A minibinder against an HxlR-type helix-turn-helix protein

A leucine at the end of a target helix lay at the heart of this site, ringed by small hydrophobic side chains and, farther out, charged ones. The target was a bacterial HTH hxlR-type domain-containing protein, which a 72-residue minibinder met with its second and third helices. All structures and binding effects here were computed, not measured.

Target sequence: MDITDSAFCPRYHRAVEVIGKRWTGAILRAMLLDVTRFADLRSVVPGLSDRMLTERLKELQDEGIVERIVHAETPVRIEYRLTEKGHELHDAVYALSRWADRWIPLEIST

Starting binder: SDDDKEKIKKYAKQAAELAEEFAKDGDIFLAKIAAKVATSLAKSAKSGKLSSRPADAFFMLKDEKQRKRESQ

This is the structural model for those sequences.
């Protein structure tokens, strides 16, 4: 066994590169809490632009983490939902959130 | 059923209270999400059908609030 293989985890590294992009963690946390509409996702994440949200959702769709569901209604209703692969991130996101609550200070004045 | 509608109404009210509590804590992200969950549960209360996703989100938000109290 190569000692460098045991020290470096390429699958873990890639997972962190995917979920660690700017805004992605907040988007995933919102979706785990059943936020599924584009406008709602934008509204709950401060500073998130329409362009950035579109790009992140496309990336998550490409990874099989998110699916875009079109409901043929009047008007058309579009949802972005976590797939089974996406829902399996629950424990990782929750653990990171707990770690952040313990170690990252929150600025209340804003 | 009437019992289900009353249970769902209780959850909707509790989610709205969580939204206010998160807002007082300065957690605007969770406050907005809790408010949306409260709206979804209120809609479910009218039909008497509890959707699993808003209910799951509600219990996750309660757990988040409890955890924050314990770490404070």
């Amino acid at each position: 066994m190569d000692i460098t293989d045991s020290a470096f985890c390429p699958r873990y590294h890639r997972a962190v590169e995917v979920i660690g992009k700017r805004w992605t963690g907040a988007i995933l946390r919102a979706m785990l809490l059943d936020v599924t509409r584009f406008a709602d996702l934008r509204s709950v994440v401060p500073g998130l632009s329409d362009r950035m949200l579109t790009e992140r959702l496309k990336e998550l769709q490409d990874e099989g983490i998110v699916e875009r569901i079109v409901h043929a209604e009047t008007p058309v209703r579009i949802e972005y939902r976590l797939t089974e692969k996406g829902h399996e991130l629950h424990d990782a996101v929750y653990a990171l959130s707990r770690w952040a609550d313990r170690w990252i200070p929150l600025e209340i004045s804003t | 059923s009437d019992d289900d509608k009353e249970k769902i109404k209780k959850y909707a009210k509790q989610a709205a209270e969580l939204a206010e509590e998160f807002a007082k804590d300065g957690d605007i992200f969770l406050a907005k999400i809790a408010a949306k969950v409260a709206t979804s549960l209120a809609k479910s209360a009218k039909s008497g059908k509890l959707s699993s996703r808003p209910a799951d989100a509600f219990f996750m938000l309660k757990d988040e609030k409890q955890r924050k109290r314990e770490s404070q």

Each step mutated the incumbent, the best design so far. Mutated positions always belong to the binder, and their contact partners to the target.

Step 1 combined F29R, E64V and K68N. F29 had rested on the target's R29, A30 and V44, while E64 and K68 formed salt bridges with its R29 and D101. The variant was predicted to reduce binding. It had no reliable pose, perhaps because a hydrophobic contact and the charge pairs were removed together.

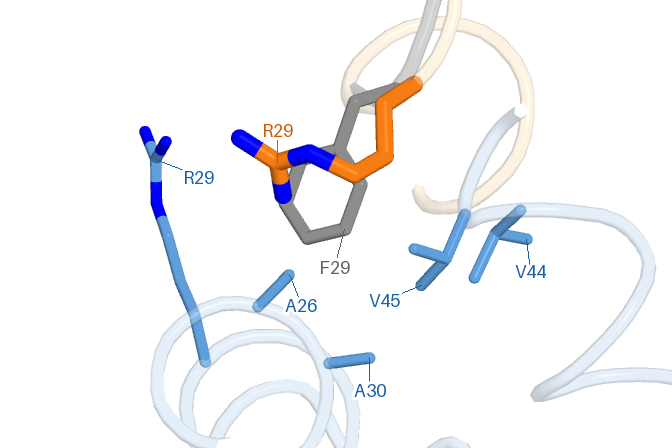
F29R overlaid on the incumbent's pose near target R29, A30 and V44, with the old side chain gray, the new one orange and the target blue. In every panel, a dashed line is a polar contact in that particular model; the discussion ignores those that don't recur across predictions.

Step 2 tried F29K with E64V, giving up the same ring and the bridge to target R29. This was an affinity-reducing change in the model. Again no dependable pose emerged, so sparing K68 was not enough.

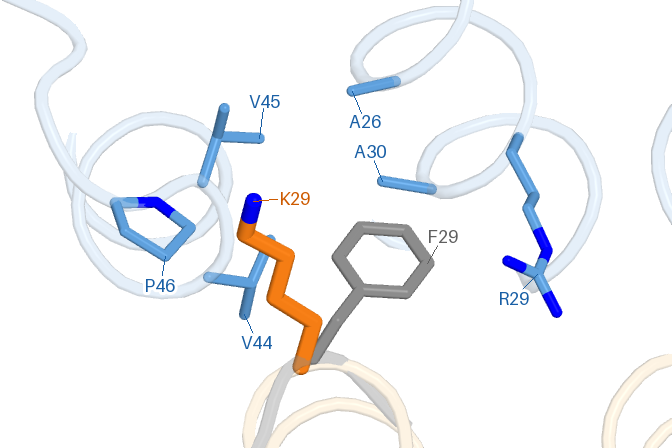
F29K overlaid on the incumbent's pose near target R29, A30 and V44.

Step 3 made M60E, where methionine had touched target L32, L33 and H90. The mutation was predicted to strengthen binding and was kept. Glutamate still lay against L33 and H90, reached Y94 and hydrogen-bonded to H90, which probably suited this partly polar edge better.

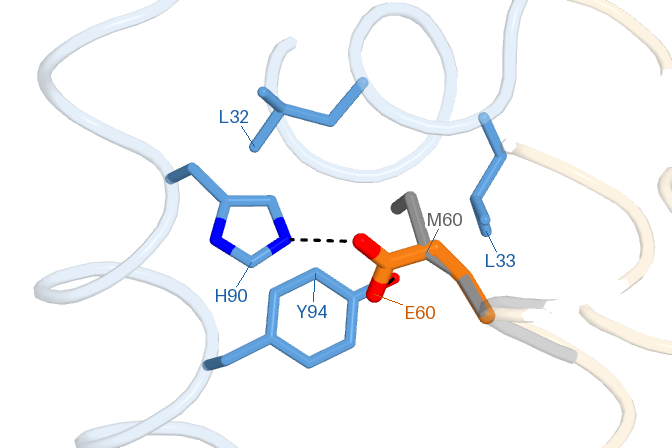
M60E beside target L33, H90 and Y94.

Step 4 paired K36I with K68R. K36 had bridged to target D40 and touched V44, and K68 had bridged to D101. Predicted binding got better, and both were carried forward. I36 lay against V35 and D40, while R68 sat near the target's like-charged R29. Both bridges disappeared, as did E64's to R29, so the new hydrophobic contact may have outweighed exposed charge pairs, though neither mutation was tested alone.

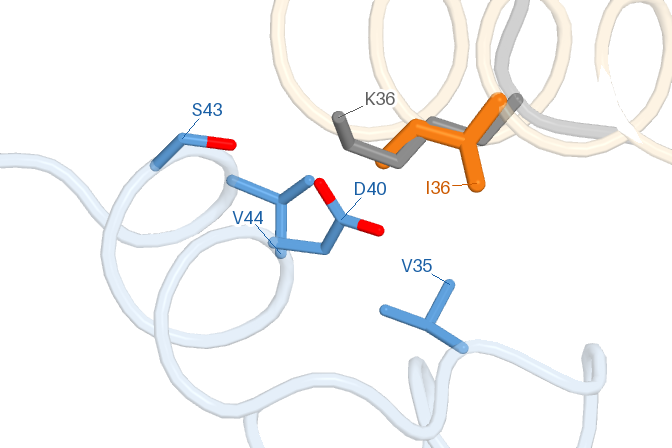
K36I beside target V35, D40 and V44.

Step 5 made S71L at a position with no lasting target contact. It hardly moved predicted binding and was dropped. Leucine found no steady partner either.

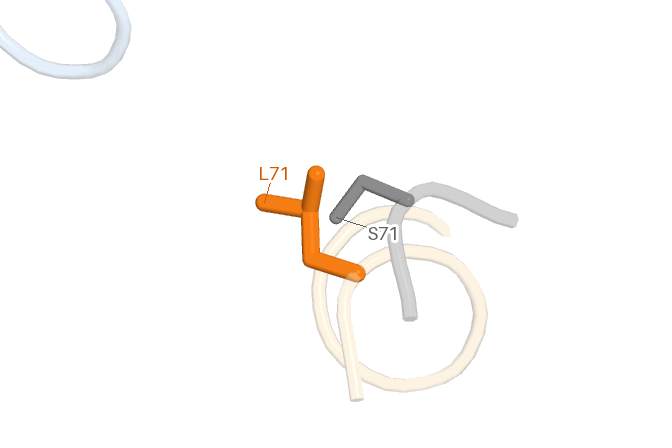
S71L, with no target residue close enough to draw.

Step 6 made E64R, where glutamate now bridged to target R98 and lay near D101. The mutation was predicted to reduce binding sharply. Arginine bridged to D101 and hydrogen-bonded to S97, but approached the target's R29. That repulsion and the lost R98 bridge may have outweighed the gains in this setting.

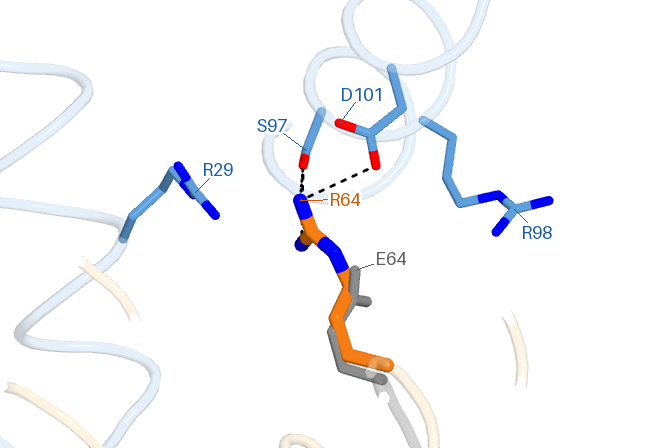
E64R among target R29, S97, R98 and D101.

Step 7 combined F29V and R67K. The ring had covered target A26, R29, A30 and V44, and R67 had leaned on R98. The pair was strongly affinity-reducing in the model. K67 behaved like its predecessor, but V29 only grazed V44 and P46, making the missing ring the likelier cause.

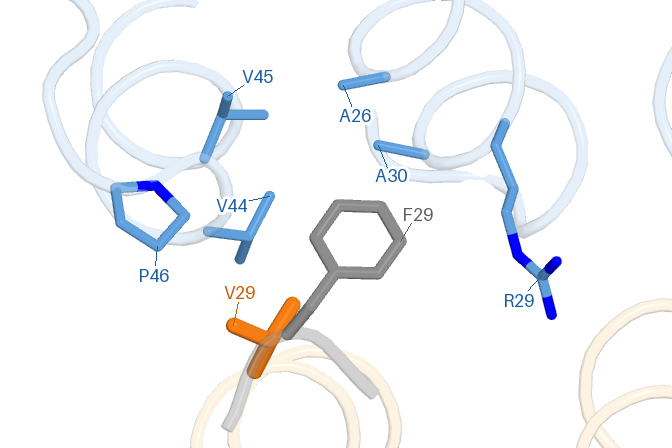
F29V near target A26, A30, V44 and P46.

Step 8 brought L30Q, R53W and A57Y. L30 had brushed target R29 and L33, R53 had contacted D34 and R81, and A57 had sat on L33. Together they were predicted to weaken binding greatly. No trustworthy pose remained; tyrosine may have crowded L33, but the mutations could not be separated.

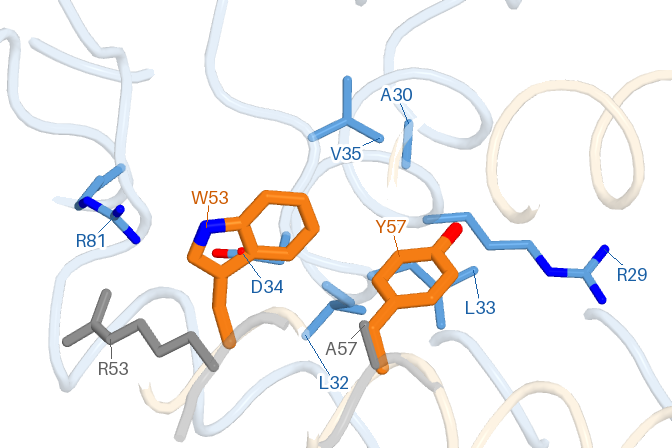
R53W and A57Y overlaid on the incumbent's pose near target L33, D34 and R81.

Step 9 made I33F, where isoleucine had nestled among target A30, L33, V35 and V44. Predicted binding got much worse. The complex could not be placed with confidence, suggesting that this hollow could not accommodate a ring.

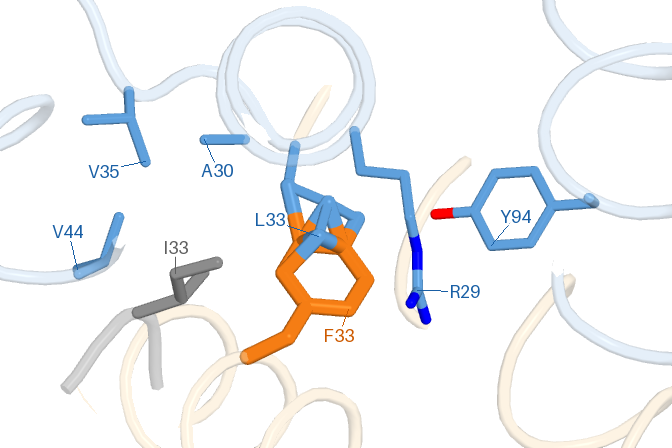
I33F among target A30, L33, V35 and V44.

Step 10 combined I36V, R69K and S71L. Only I36 had held steady contacts, with target V35 and D40. The trio left predicted binding about level, and the incumbent stayed. V36 kept those partners, K69 had none and L71 reached D101, so position 36 seemed to tolerate a smaller branched residue.

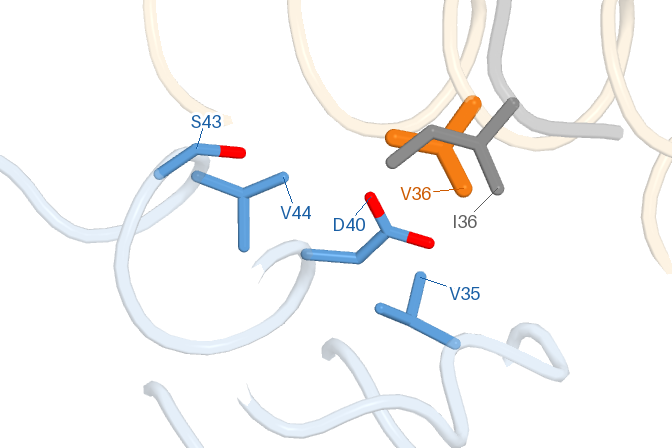
I36V beside target V35 and D40.

Step 11 made K32M. Lysine had lain along target V44 and hydrogen-bonded to the backbone of S43. The variant was predicted to reduce binding severely. It lacked a reliable pose, plausibly because methionine mimics lysine's greasy stem but cannot donate that hydrogen bond.

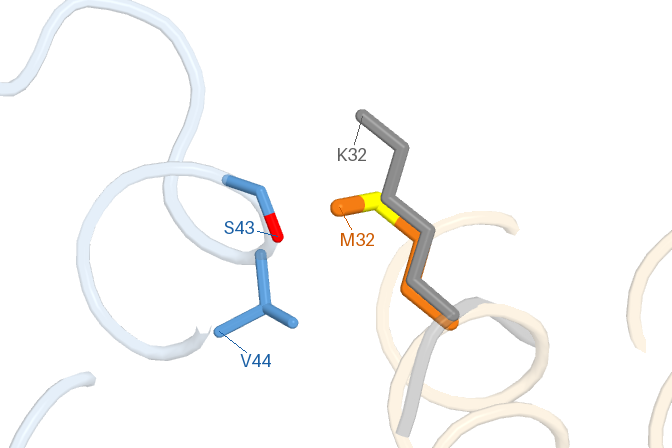
K32M overlaid on the incumbent's pose near target S43 and V44.

Step 12 combined P54K, E64R and S71L. P54 had skimmed target D34, E64 bridged to R98, and S71 had no steady partner. The set was affinity-enhancing in the model, and all three were kept. K54 bridged to D34, R64 sat near target R29, and L71 remained free, while R53 moved from R81 toward E84 and H87. Since E64R alone had hurt and S71L alone had done little, P54K was the likeliest driver, though it was never isolated.

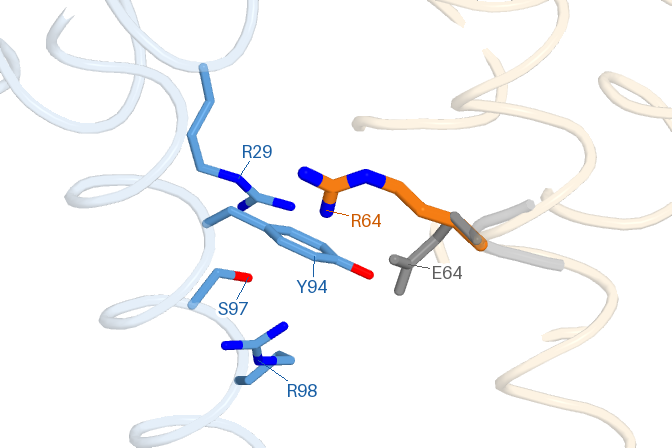
E64R near target R29, Y94, S97 and R98.

Step 13 tried R53F, K54V and E60M. R53 had bridged to target E84 and hydrogen-bonded to H87, K54 had bridged to D34, and E60 had bonded to H90. The mutations were predicted to weaken binding greatly. No credible pose survived, probably because hydrophobic side chains could not replace those polar links.

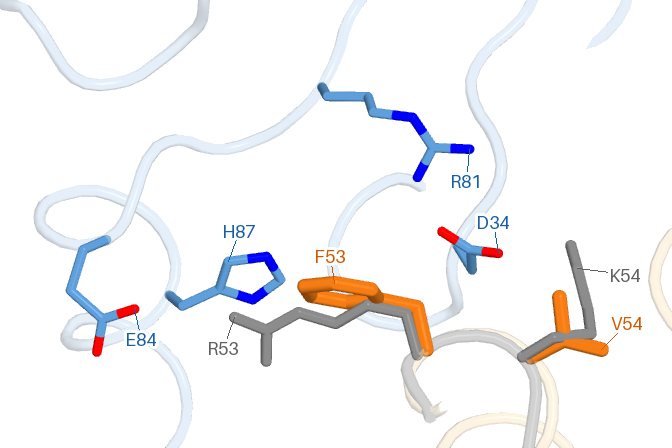
R53F and K54V overlaid on the incumbent's pose near target D34, E84 and H87.

Step 14 paired I33V, in the hydrophobic hollow, with K54E, at the bridge to target D34. Predicted binding got worse. V33 lost touch with A30, and E54 barely reached the like-charged D34; either loss could have been responsible.

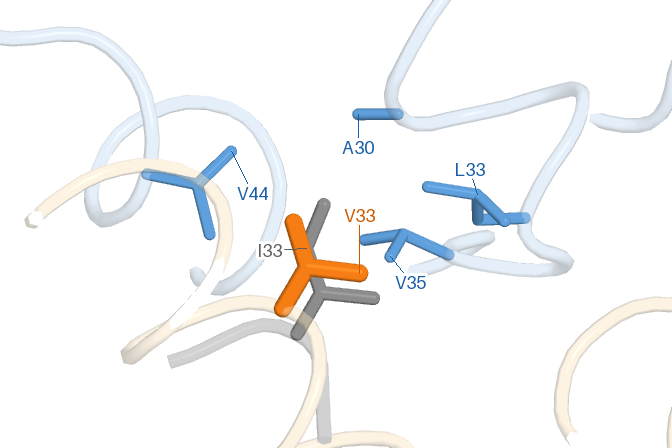
I33V among target A30, L33, V35 and V44.

Step 15 combined K65M and R67F, neither position then having a steady partner. The pair improved predicted binding and was carried forward. M65 stayed clear of the target, while F67 settled on R98 and D101. The ring probably helped by covering the nonpolar stems of those residues, although K65M may have contributed.

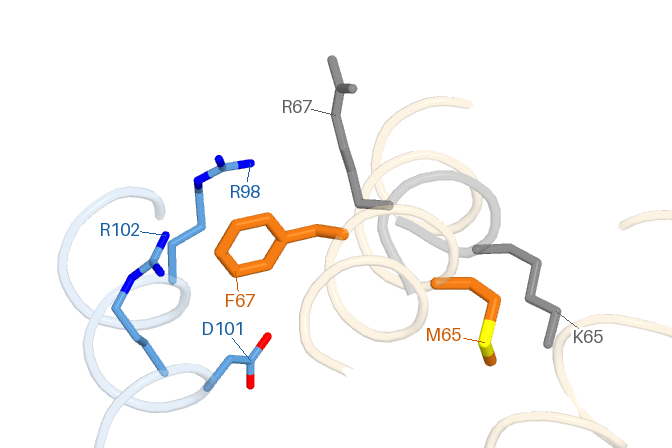
R67F and K65M, with target R98, D101 and R102.

Step 16 made F29L and L30R. F29 had covered target A26, R29, A30 and V44, and L30 had touched R29. The variant was predicted to reduce binding heavily. L29 contacted A26, V44 and V45 but lost R29 and A30. R30 bonded to S97 and D101 but sat against the target's R29, and R64 lost its hold on S97. Poorer packing and crowded positive charge were both plausible causes.

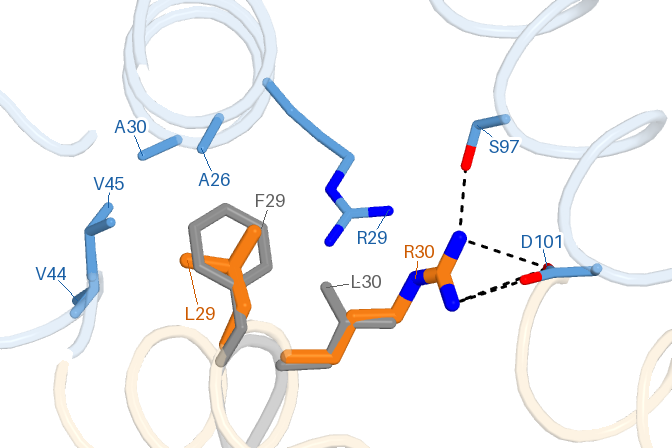
F29L and L30R near target R29, A30, V44, S97 and D101.

Step 17 paired K32V with I33L. K32 had bonded to the backbone of target S43, and I33 had filled the hollow. This was a strongly affinity-reducing change in the model. V32 kept V44 but lost the hydrogen bond, and the binder's L33 missed V35, suggesting that hydrophobicity alone was insufficient here.

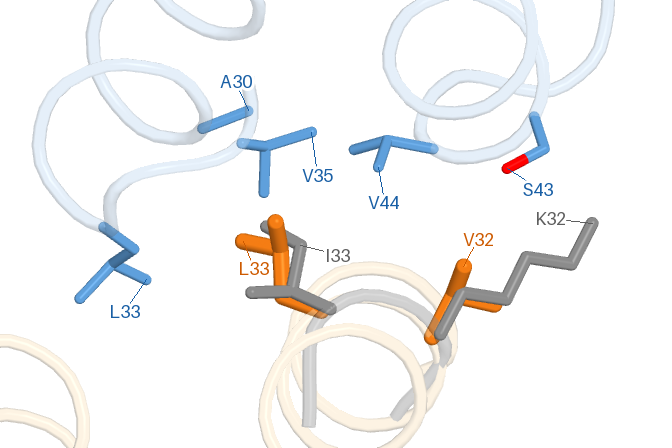
I33L and K32V near target V35, S43 and V44.

The best design overall came from step 15. It carried K36I, P54K, M60E, E64R, K65M, R67F, K68R and S71L, had a confidently modelled interface, and was predicted to bind far better than the start.

Final binder: SDDDKEKIKKYAKQAAELAEEFAKDGDIFLAKIAAIVATSLAKSAKSGKLSSRKADAFFELKDRMQFRRELQ

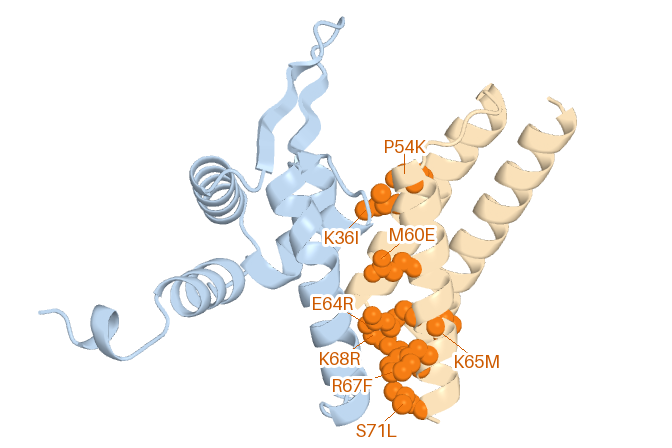
The final complex, with the target pale blue, the binder pale orange and mutated side chains as orange spheres.

On the binder's second helix, the predictions favored a close fit: phenylalanine at 29 over target A26, R29, A30 and V44, lysine at 32 for the S43 backbone, isoleucine at 33 in the hollow, and isoleucine or valine at 36. On the third helix, they favored keeping A57 and L61 against target L33, with arginine at 53 for H87, lysine at 54 for D34, glutamate at 60 for H90, and phenylalanine at 67 over R98 and D101. R64 and R68 both bridged to D101 in the final model, but arginine at 64 was accepted only alongside other mutations. Variants that replaced the ring at 29, reshaped 33, removed the amine at 32, put a negative charge at 54 or stripped the polar groups from 53, 54 and 60 all fared worse, so the predictions favored avoiding those changes.